# Nanobody interface review: DUF3310 domain-containing protein

Target, a DUF3310 domain-containing protein: MPQPKVDMVNHPPHYSNPNKKLETIDKIEDSVQFAPDPILGGLQWQVLKYLDRIWLKGNPKQDAEKALWYLKRLIAKLD

Starting nanobody, numbered sequentially along the chain: QVQLQESGGGLVQPGGSLRLSCAASGLIFGFNFMSWYRQAPGKERELVATTTSSRGTTQYADSVKGRFTISRDNAKNTVSLQMNSLKPEDTAVYYCNLVLIGDEDIDEYWGQGTQVTVSS

Folding the sequences together gives this model.
């Protein structure tokens, strides 16, 4: 049932959102919810996740390659 | 391990209604889709309706739009399909499906299916 709960903190309207993780997860969910097929949505999710974190984990080429792997799978299912 | 159990199938006349239900057992973490698929004899399994765990956004096959409604109860891990204005071409085995988005994987689970027969 529950997704892993993103650490929620109070966000006054005028501050930049210091909890980038929360906004990222919400954006990914917002994007994939319209997928016409759950597997396509899951593949899209993984692509978006690796691109969103690409500058955060210290190995941007590896994360780009992971995103590419899922994108190739997504393309194959669209054919 | 997640297990899915469908119920509510049966025989109905054209124009009639049925409500399918699917209960998921086991621990479900993370974003997921719960969906209904159907497979008529000699045909490929097709997606009928799907809904998301967070916002409950729904998508429907064109052939069922306006007649079928998917809904879910996240507290009970249950998804339902209300089928109205049933037609003979809706005859199929209906399957419950869960797609669970993990950290580096995508897990898919299927129920055993429930028969829906719309006699003309």
């Amino acid at each position: 049932m529950p997704q892993p709960k993103v650490d929620m903190v109070n966000h006054p309207p005028h501050y930049s959102n210091p909890n980038k993780k929360l906004e990222t997860i919400d954006k990914i969910e917002d994007s994939v919810q319209f997928a016409p097929d759950p597997i396509l949505g899951g593949l899209q999710w993984q692509v978006l996740k690796y691109l969103d974190r690409i500058w955060l984990k210290g190995n941007p080429k590896q994360d780009a390659e992971k995103a590419l792997w899922y994108l190739k799978r997504l393309i194959a299912k669209l054919d | 391990q997640v297990q899915l159990q469908e119920s509510g199938g049966g025989l109905v006349q054209p124009g009639g209604s049925l409500r399918l239900s699917c209960a998921a057992s086991g621990l479900i973490f993370g974003f997921n889709f719960m969906s209904w698929y159907r497979q008529a004899p000699g045909k490929e399994r097709e997606l009928v309706a799907t809904t998301t765990s967070s916002r409950g956004t729904t998508q429907y096959a064109d052939s069922v739009k306006g007649r079928f409604t998917i809904s879910r109860d996240n507290a009970k891990n249950t998804v339902s399909l209300q089928m109205n204005s049933l037609k003979p071409e809706d005859t199929a085995v209906y399957y419950c499906n869960l797609v669970l988005i993990g950290d580096e994987d995508i897990d898919e689970y299927w129920g055993q299916g429930t028969q829906v027969t719309v006699s003309s």

All structures and binding outcomes here were computational predictions, not measurements.

## CDR3 and CDR1

The first mutant, I101→V in the binder's CDR3, left predicted binding unchanged. Isoleucine had packed against target G42 and W45, while valine met W45 and Q46. The shorter side chain apparently covered this helix well enough, but the starting design remained the running best.

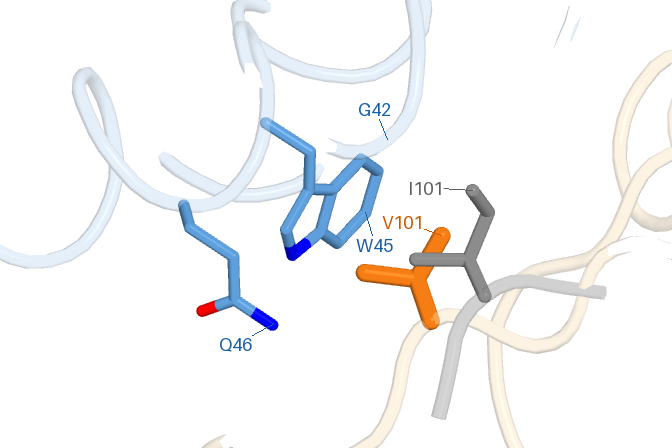
I101→V near target G42, W45 and Q46, with the old side chain gray, the new one orange and target residues blue. In every panel, a dashed line is a polar contact in that particular model; the text counts only contacts that most of the models share.

I28→V in CDR1 was also predicted to be tolerated. Neither residue made steady contact with the target, so the missing methyl group probably had little to lose.

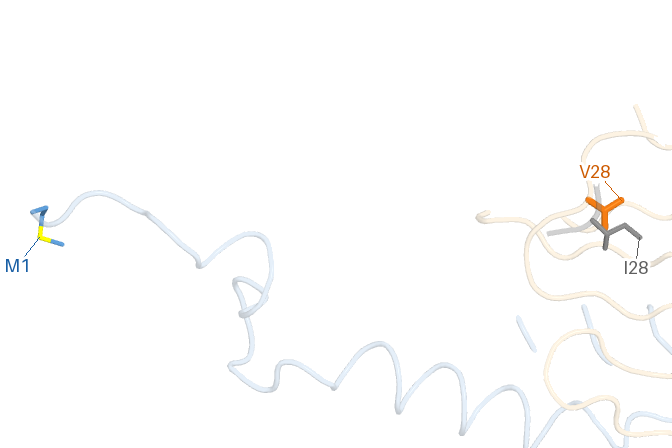
I28→V, with target M1.

The calculation strongly disfavored F33→V/T52→L. The binder's F33 had rested on target V32, P38 and G41, and T52 in CDR2 on target Q33. The mutant could not be placed reliably. Removing the ring may have emptied a hydrophobic patch, though the leucine could also have been responsible.

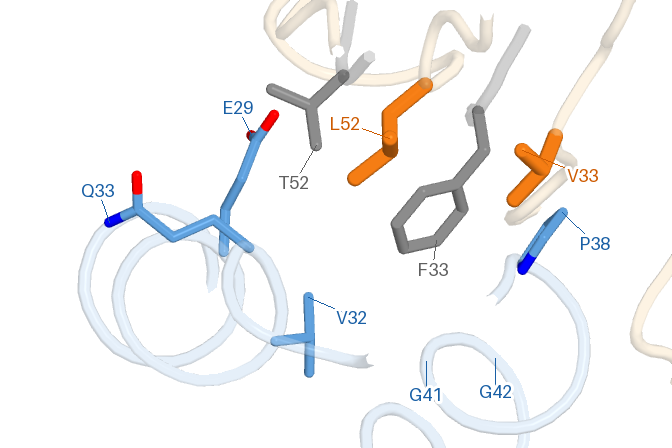
F33→V/T52→L, with target E29, V32, Q33, P38, G41 and G42.

F31→Q/I106→Y ranked level with the running best. The binder's Q31 kept contact with target W45 but exchanged E29 and V32 for I25. In CDR3, Y106 retained isoleucine's packing on target G42 and L43, reached Y70 and R73, and hydrogen-bonded to the I39 backbone. The nanobody shifted, bringing its framework Y37 to target D37 and taking T52 and T57 off target Q33. Gains and losses may have cancelled.

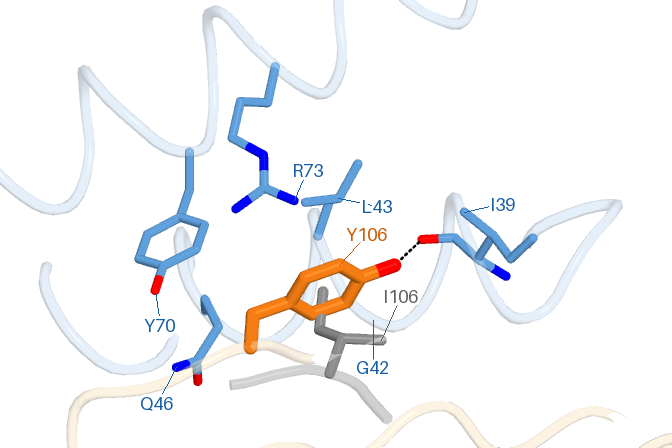
I106→Y, with target I39, G42, L43, Q46, Y70 and R73.

F29→Y/E108→W was predicted to diminish binding. The binder's F29 in CDR1 had no lasting target contact, whereas E108 in CDR3 lay against target I39. Tryptophan may have been too bulky there, but without a dependable model of the complex the cause stayed open.

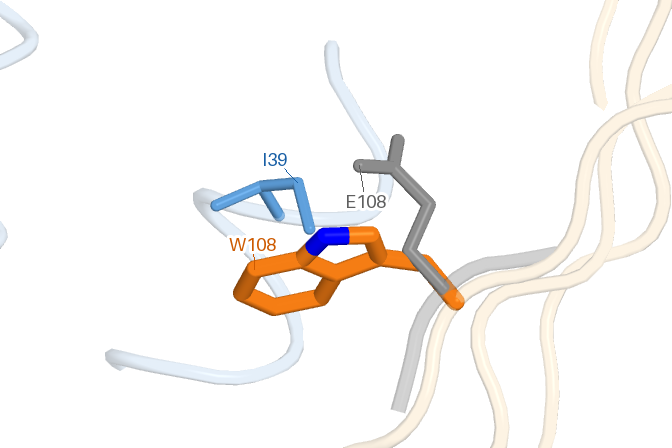
E108→W beside target I39, with the mutant laid onto the earlier pose.

## CDR2 and the acidic helix

S54→T made no real difference to predicted binding. Threonine preserved serine's hydrogen bond to target E29 and added some packing against it, a conservative change that was not kept.

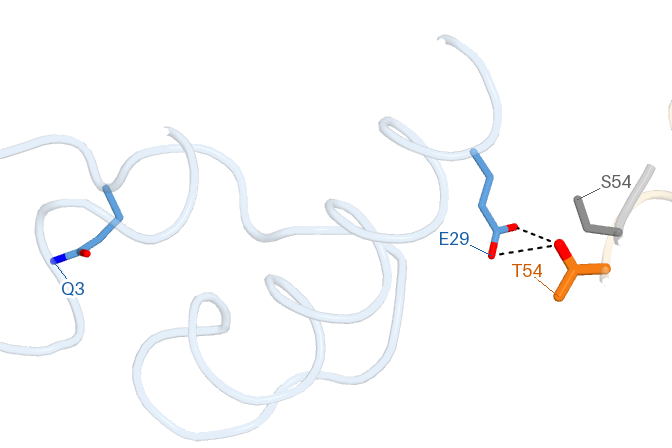
S54→T, with target Q3 and E29.

R55→K/T57→Y was predicted to boost binding and became the running best. Lysine maintained arginine's salt bridge to target D30, while also packing on D26 and E29 and forming a backbone hydrogen bond with E29. Threonine had contacted target Q33 and F34; tyrosine instead lay along E29, D30 and Q33, hydrogen-bonding to D30. The binder's T52 also traded Q33 for a hydrogen bond to E29. CDR2 thus engaged the acidic patch more fully, a plausible source of the gain, although neither swap was tested alone.

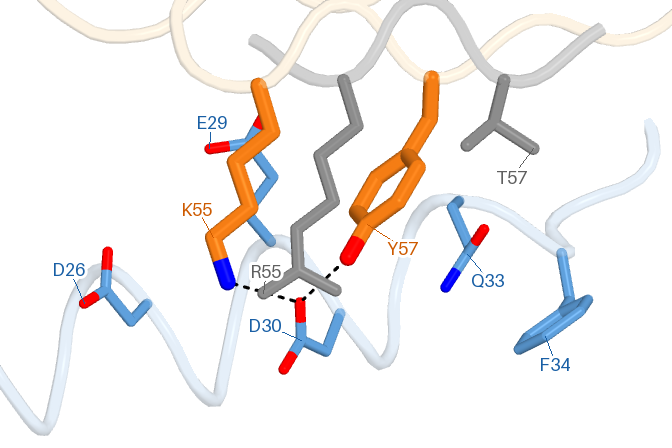
R55→K/T57→Y, with target D26, E29, D30, Q33 and F34.

F33→L/S54→D ranked far worse, and no convincing pose emerged. Leucine removed the ring from target V32, P38 and G41, while aspartate put a negative charge where serine had hydrogen-bonded to target E29. Poorer packing, charge repulsion or both could have been at work.

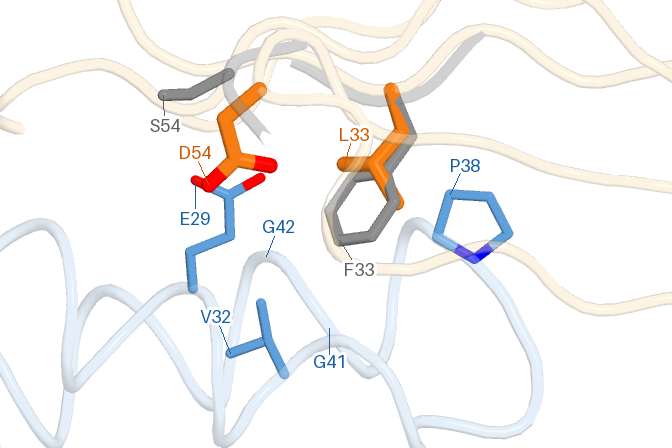
F33→L/S54→D laid onto the earlier pose, with target E29, V32, P38, G41 and G42.

## CDR2, CDR3 and the neighboring CDR1 positions

Predicted binding was reduced by Y57→F/G102→H. Lacking the hydroxyl, the binder's F57 lost the hydrogen bond to target D30 and packed only on Q33. H102 retained glycine's backbone hydrogen bond to target Q46. The visible loss was in CDR2, but replacing a flexible glycine might also have strained CDR3.

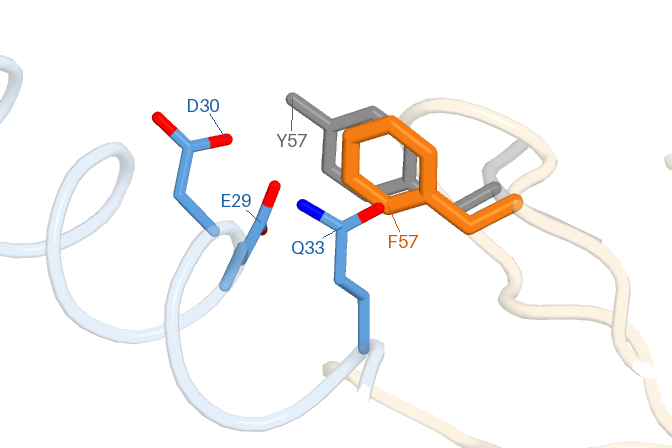
Y57→F, with target E29, D30 and Q33.

F31→L/E104→I was predicted to be severely damaging. Leucine held target E29 and W45 but let go of V32. Isoleucine kept the backbone hydrogen bond to target Y70 but could not replace glutamate's salt bridge to K66. Nearby, the binder's D105 lost its bond to target Q46, and I106 its packing on Y70. Since glutamine had been tolerated at 31 in another pairing, the lost charge was the likelier cause.

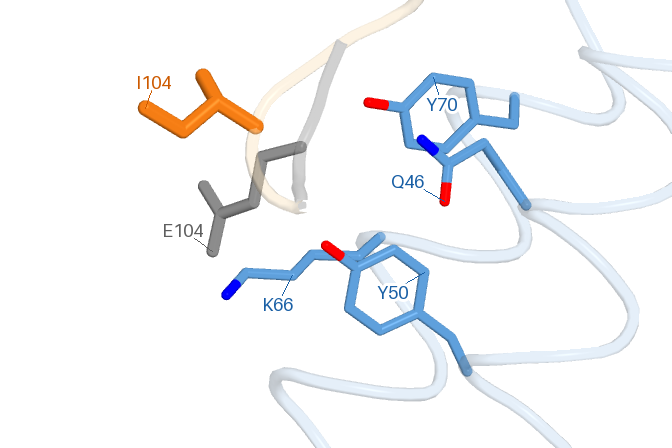
E104→I, with target Q46, Y50, K66 and Y70.

F33→Q/I106→R ranked far below the running best. The binder's F33 had covered target V32, P38 and G41, and I106 by then touched G42, L43, Q46 and Y70. Both largely nonpolar contacts received polar replacements, which may explain why the calculation could not settle on a pose.

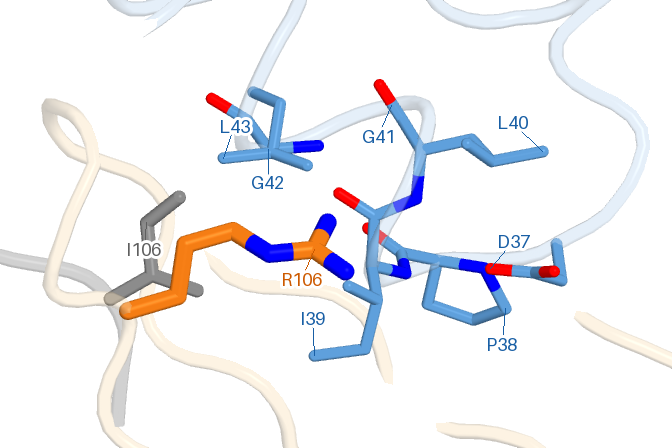
I106→R laid onto the earlier pose, with target D37, P38, I39, L40, G41, G42 and L43.

The single CDR2 swap G56→F was disfavored by the calculation. Glycine had only grazed target E29, and phenylalanine found no stable partner. The binder's T52 and K55 both lost hydrogen bonds to E29, while K55 exchanged packing on target D26 for a salt bridge. Glycine probably allowed a loop shape that positioned these neighbors.

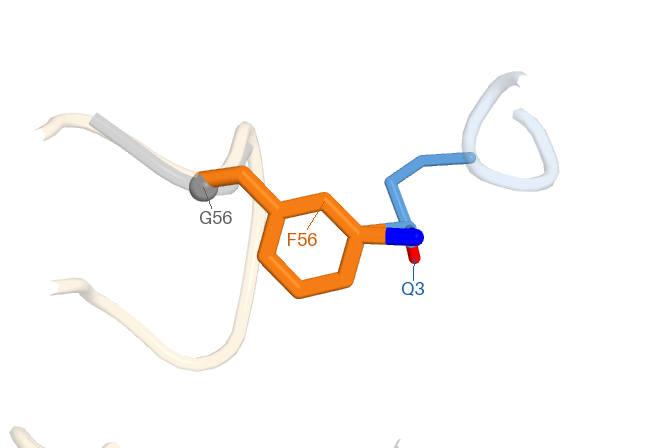
G56→F with target Q3, the old binder laid onto the new pose.

## Around target P38

With S35→A/T52→V, predicted binding fell sharply. Binder position 35 in CDR1 only brushed target P38 before and after. Valine resembles threonine in shape but has no hydroxyl, and it gave up the hydrogen bond to target E29 to pack on Q33. K55 also lost its hold on target D26 and E29. This suggested that the T52 hydroxyl helped seat CDR2, though the alanine's effect was not separated.

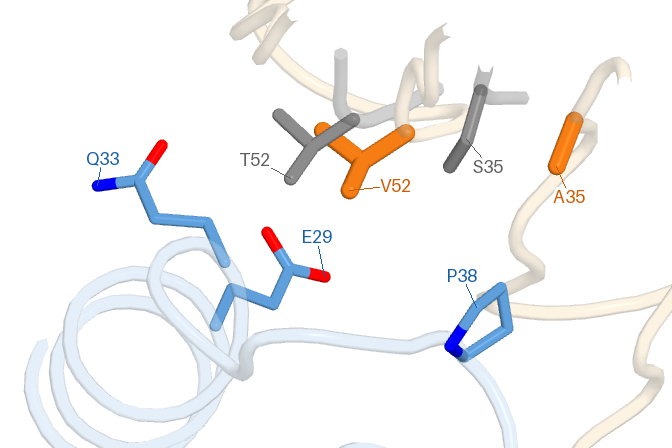
S35→A/T52→V, with target E29, Q33 and P38.

F33→W alone was predicted to be advantageous, and it joined K55 and Y57 in the running best. Tryptophan kept the contacts with target V32, P38 and G41 and extended to G42, although the binder's F31 came off V32. Glycines leave a helix surface exposed, and the broader ring likely covered it better. That fitted the poor rankings of all three mutants with nonaromatic residues here, though each had carried a second swap.

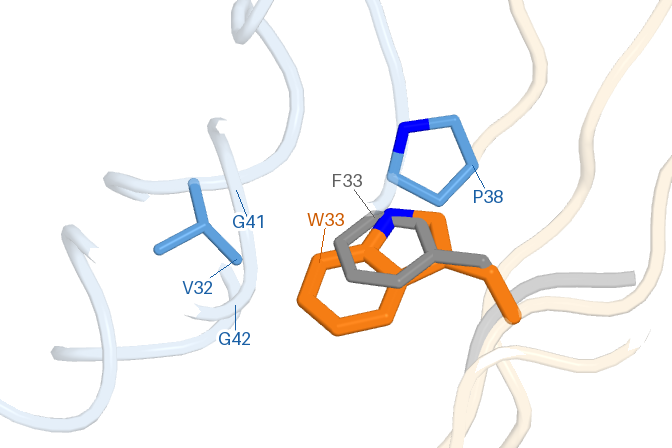
F33→W, with target V32, P38, G41 and G42.

A large drop in predicted binding followed S35→L/T50→L. Both original binder residues had sat at the fringe of target P38. L35 now packed on it, while L50 in CDR2 remained marginal. Meanwhile, framework L47 lost target D37, and T52 lost both its packing and its hydrogen bond with E29. The added bulk may have pushed the surrounding contacts apart.

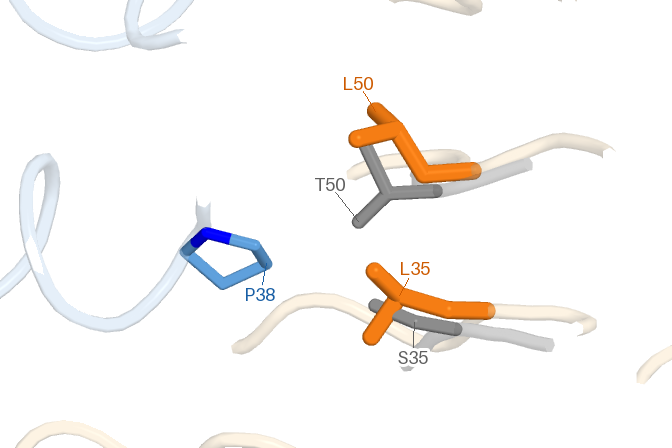
S35→L/T50→L, with target P38.

## Near target I25, D30 and Q46

F31→P/Y57→F was predicted to be tolerated and was not carried forward. Proline kept target W45 and traded E29 for I25. F57 again lacked the hydrogen bond to target D30, but this time stayed packed along E29, D30 and Q33, and the binder's S54 gained hydrogen bonds to D26 and E29. The tyrosine hydroxyl therefore seemed dispensable in this setting, so its absence need not have explained the result for Y57→F/G102→H.

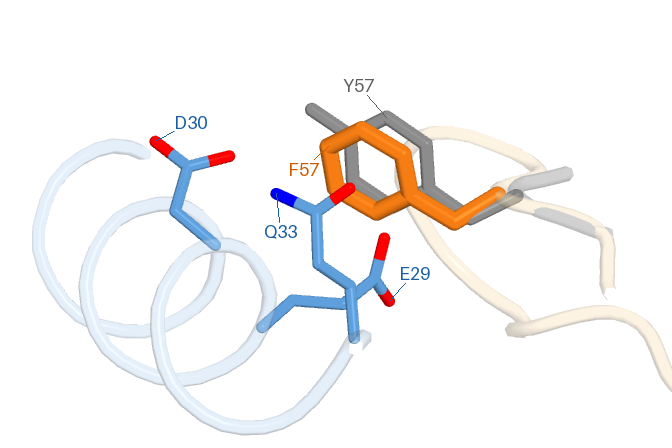
Y57→F, with target E29, D30 and Q33.

S54→H/D105→S improved predicted binding and was kept. Serine at 54 had been only lightly in contact with target E29; histidine packed on I25 and made a backbone hydrogen bond with E29. In CDR3, S105 preserved aspartate's backbone hydrogen bond to target Q46 and added one to Y70. The binder's F31 also regained target V32. Either swap, or both, could have supplied the benefit.

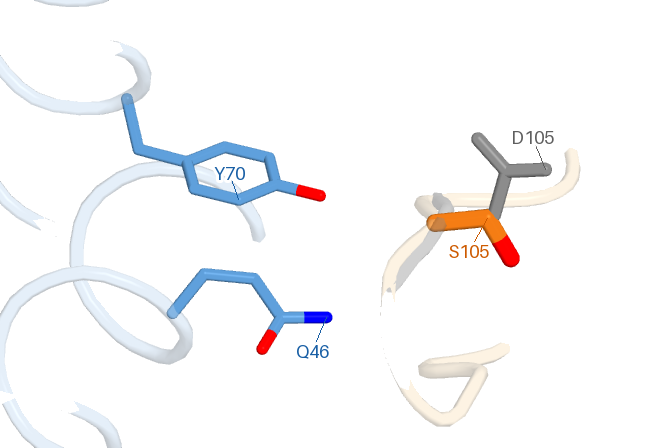
D105→S, with target Q46 and Y70.

## The complex and the target's preferences

The best design overall carried F33→W/S54→H/R55→K/T57→Y/D105→S. It ranked far better than the start, and its interface was predicted with confidence.

Final sequence: QVQLQESGGGLVQPGGSLRLSCAASGLIFGFNWMSWYRQAPGKERELVATTTSHKGYTQYADSVKGRFTISRDNAKNTVSLQMNSLKPEDTAVYYCNLVLIGDESIDEYWGQGTQVTVSS

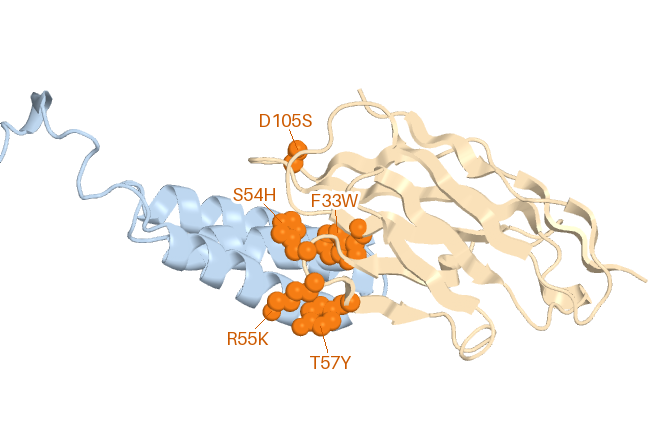
The final complex, with the target pale blue, the binder pale orange and the side chains that differ from the start as orange spheres.

The predictions favored a large aromatic at binder position 33, best of all tryptophan, over target V32, P38, G41 and G42. Binder V99, I101 and I106 continued this nonpolar coverage toward target I39, L43 and W45. Valine was acceptable at 101, as was tyrosine at 106 in a paired swap, and position 31 accepted quite different side chains that still touched target W45.

Against target D26, E29 and D30, the favored CDR2 combined a hydroxyl at 52, a positive charge at 55, glycine at 56 and an aromatic ring at 57, with H54 reaching target I25. CDR3 ranked best with E104 paired to target K66 and with backbone hydrogen bonds from residues 102 to 105 to target Q46, K49, Y50 and Y70.

The calculation argued most directly against a bulky residue in place of binder G56. Paired swaps gave less certain warnings against a nonaromatic residue at 33, added bulk at 35, 50, 102 or 108, a negative charge at 54, arginine at 106, and nonpolar replacements for T52 or E104.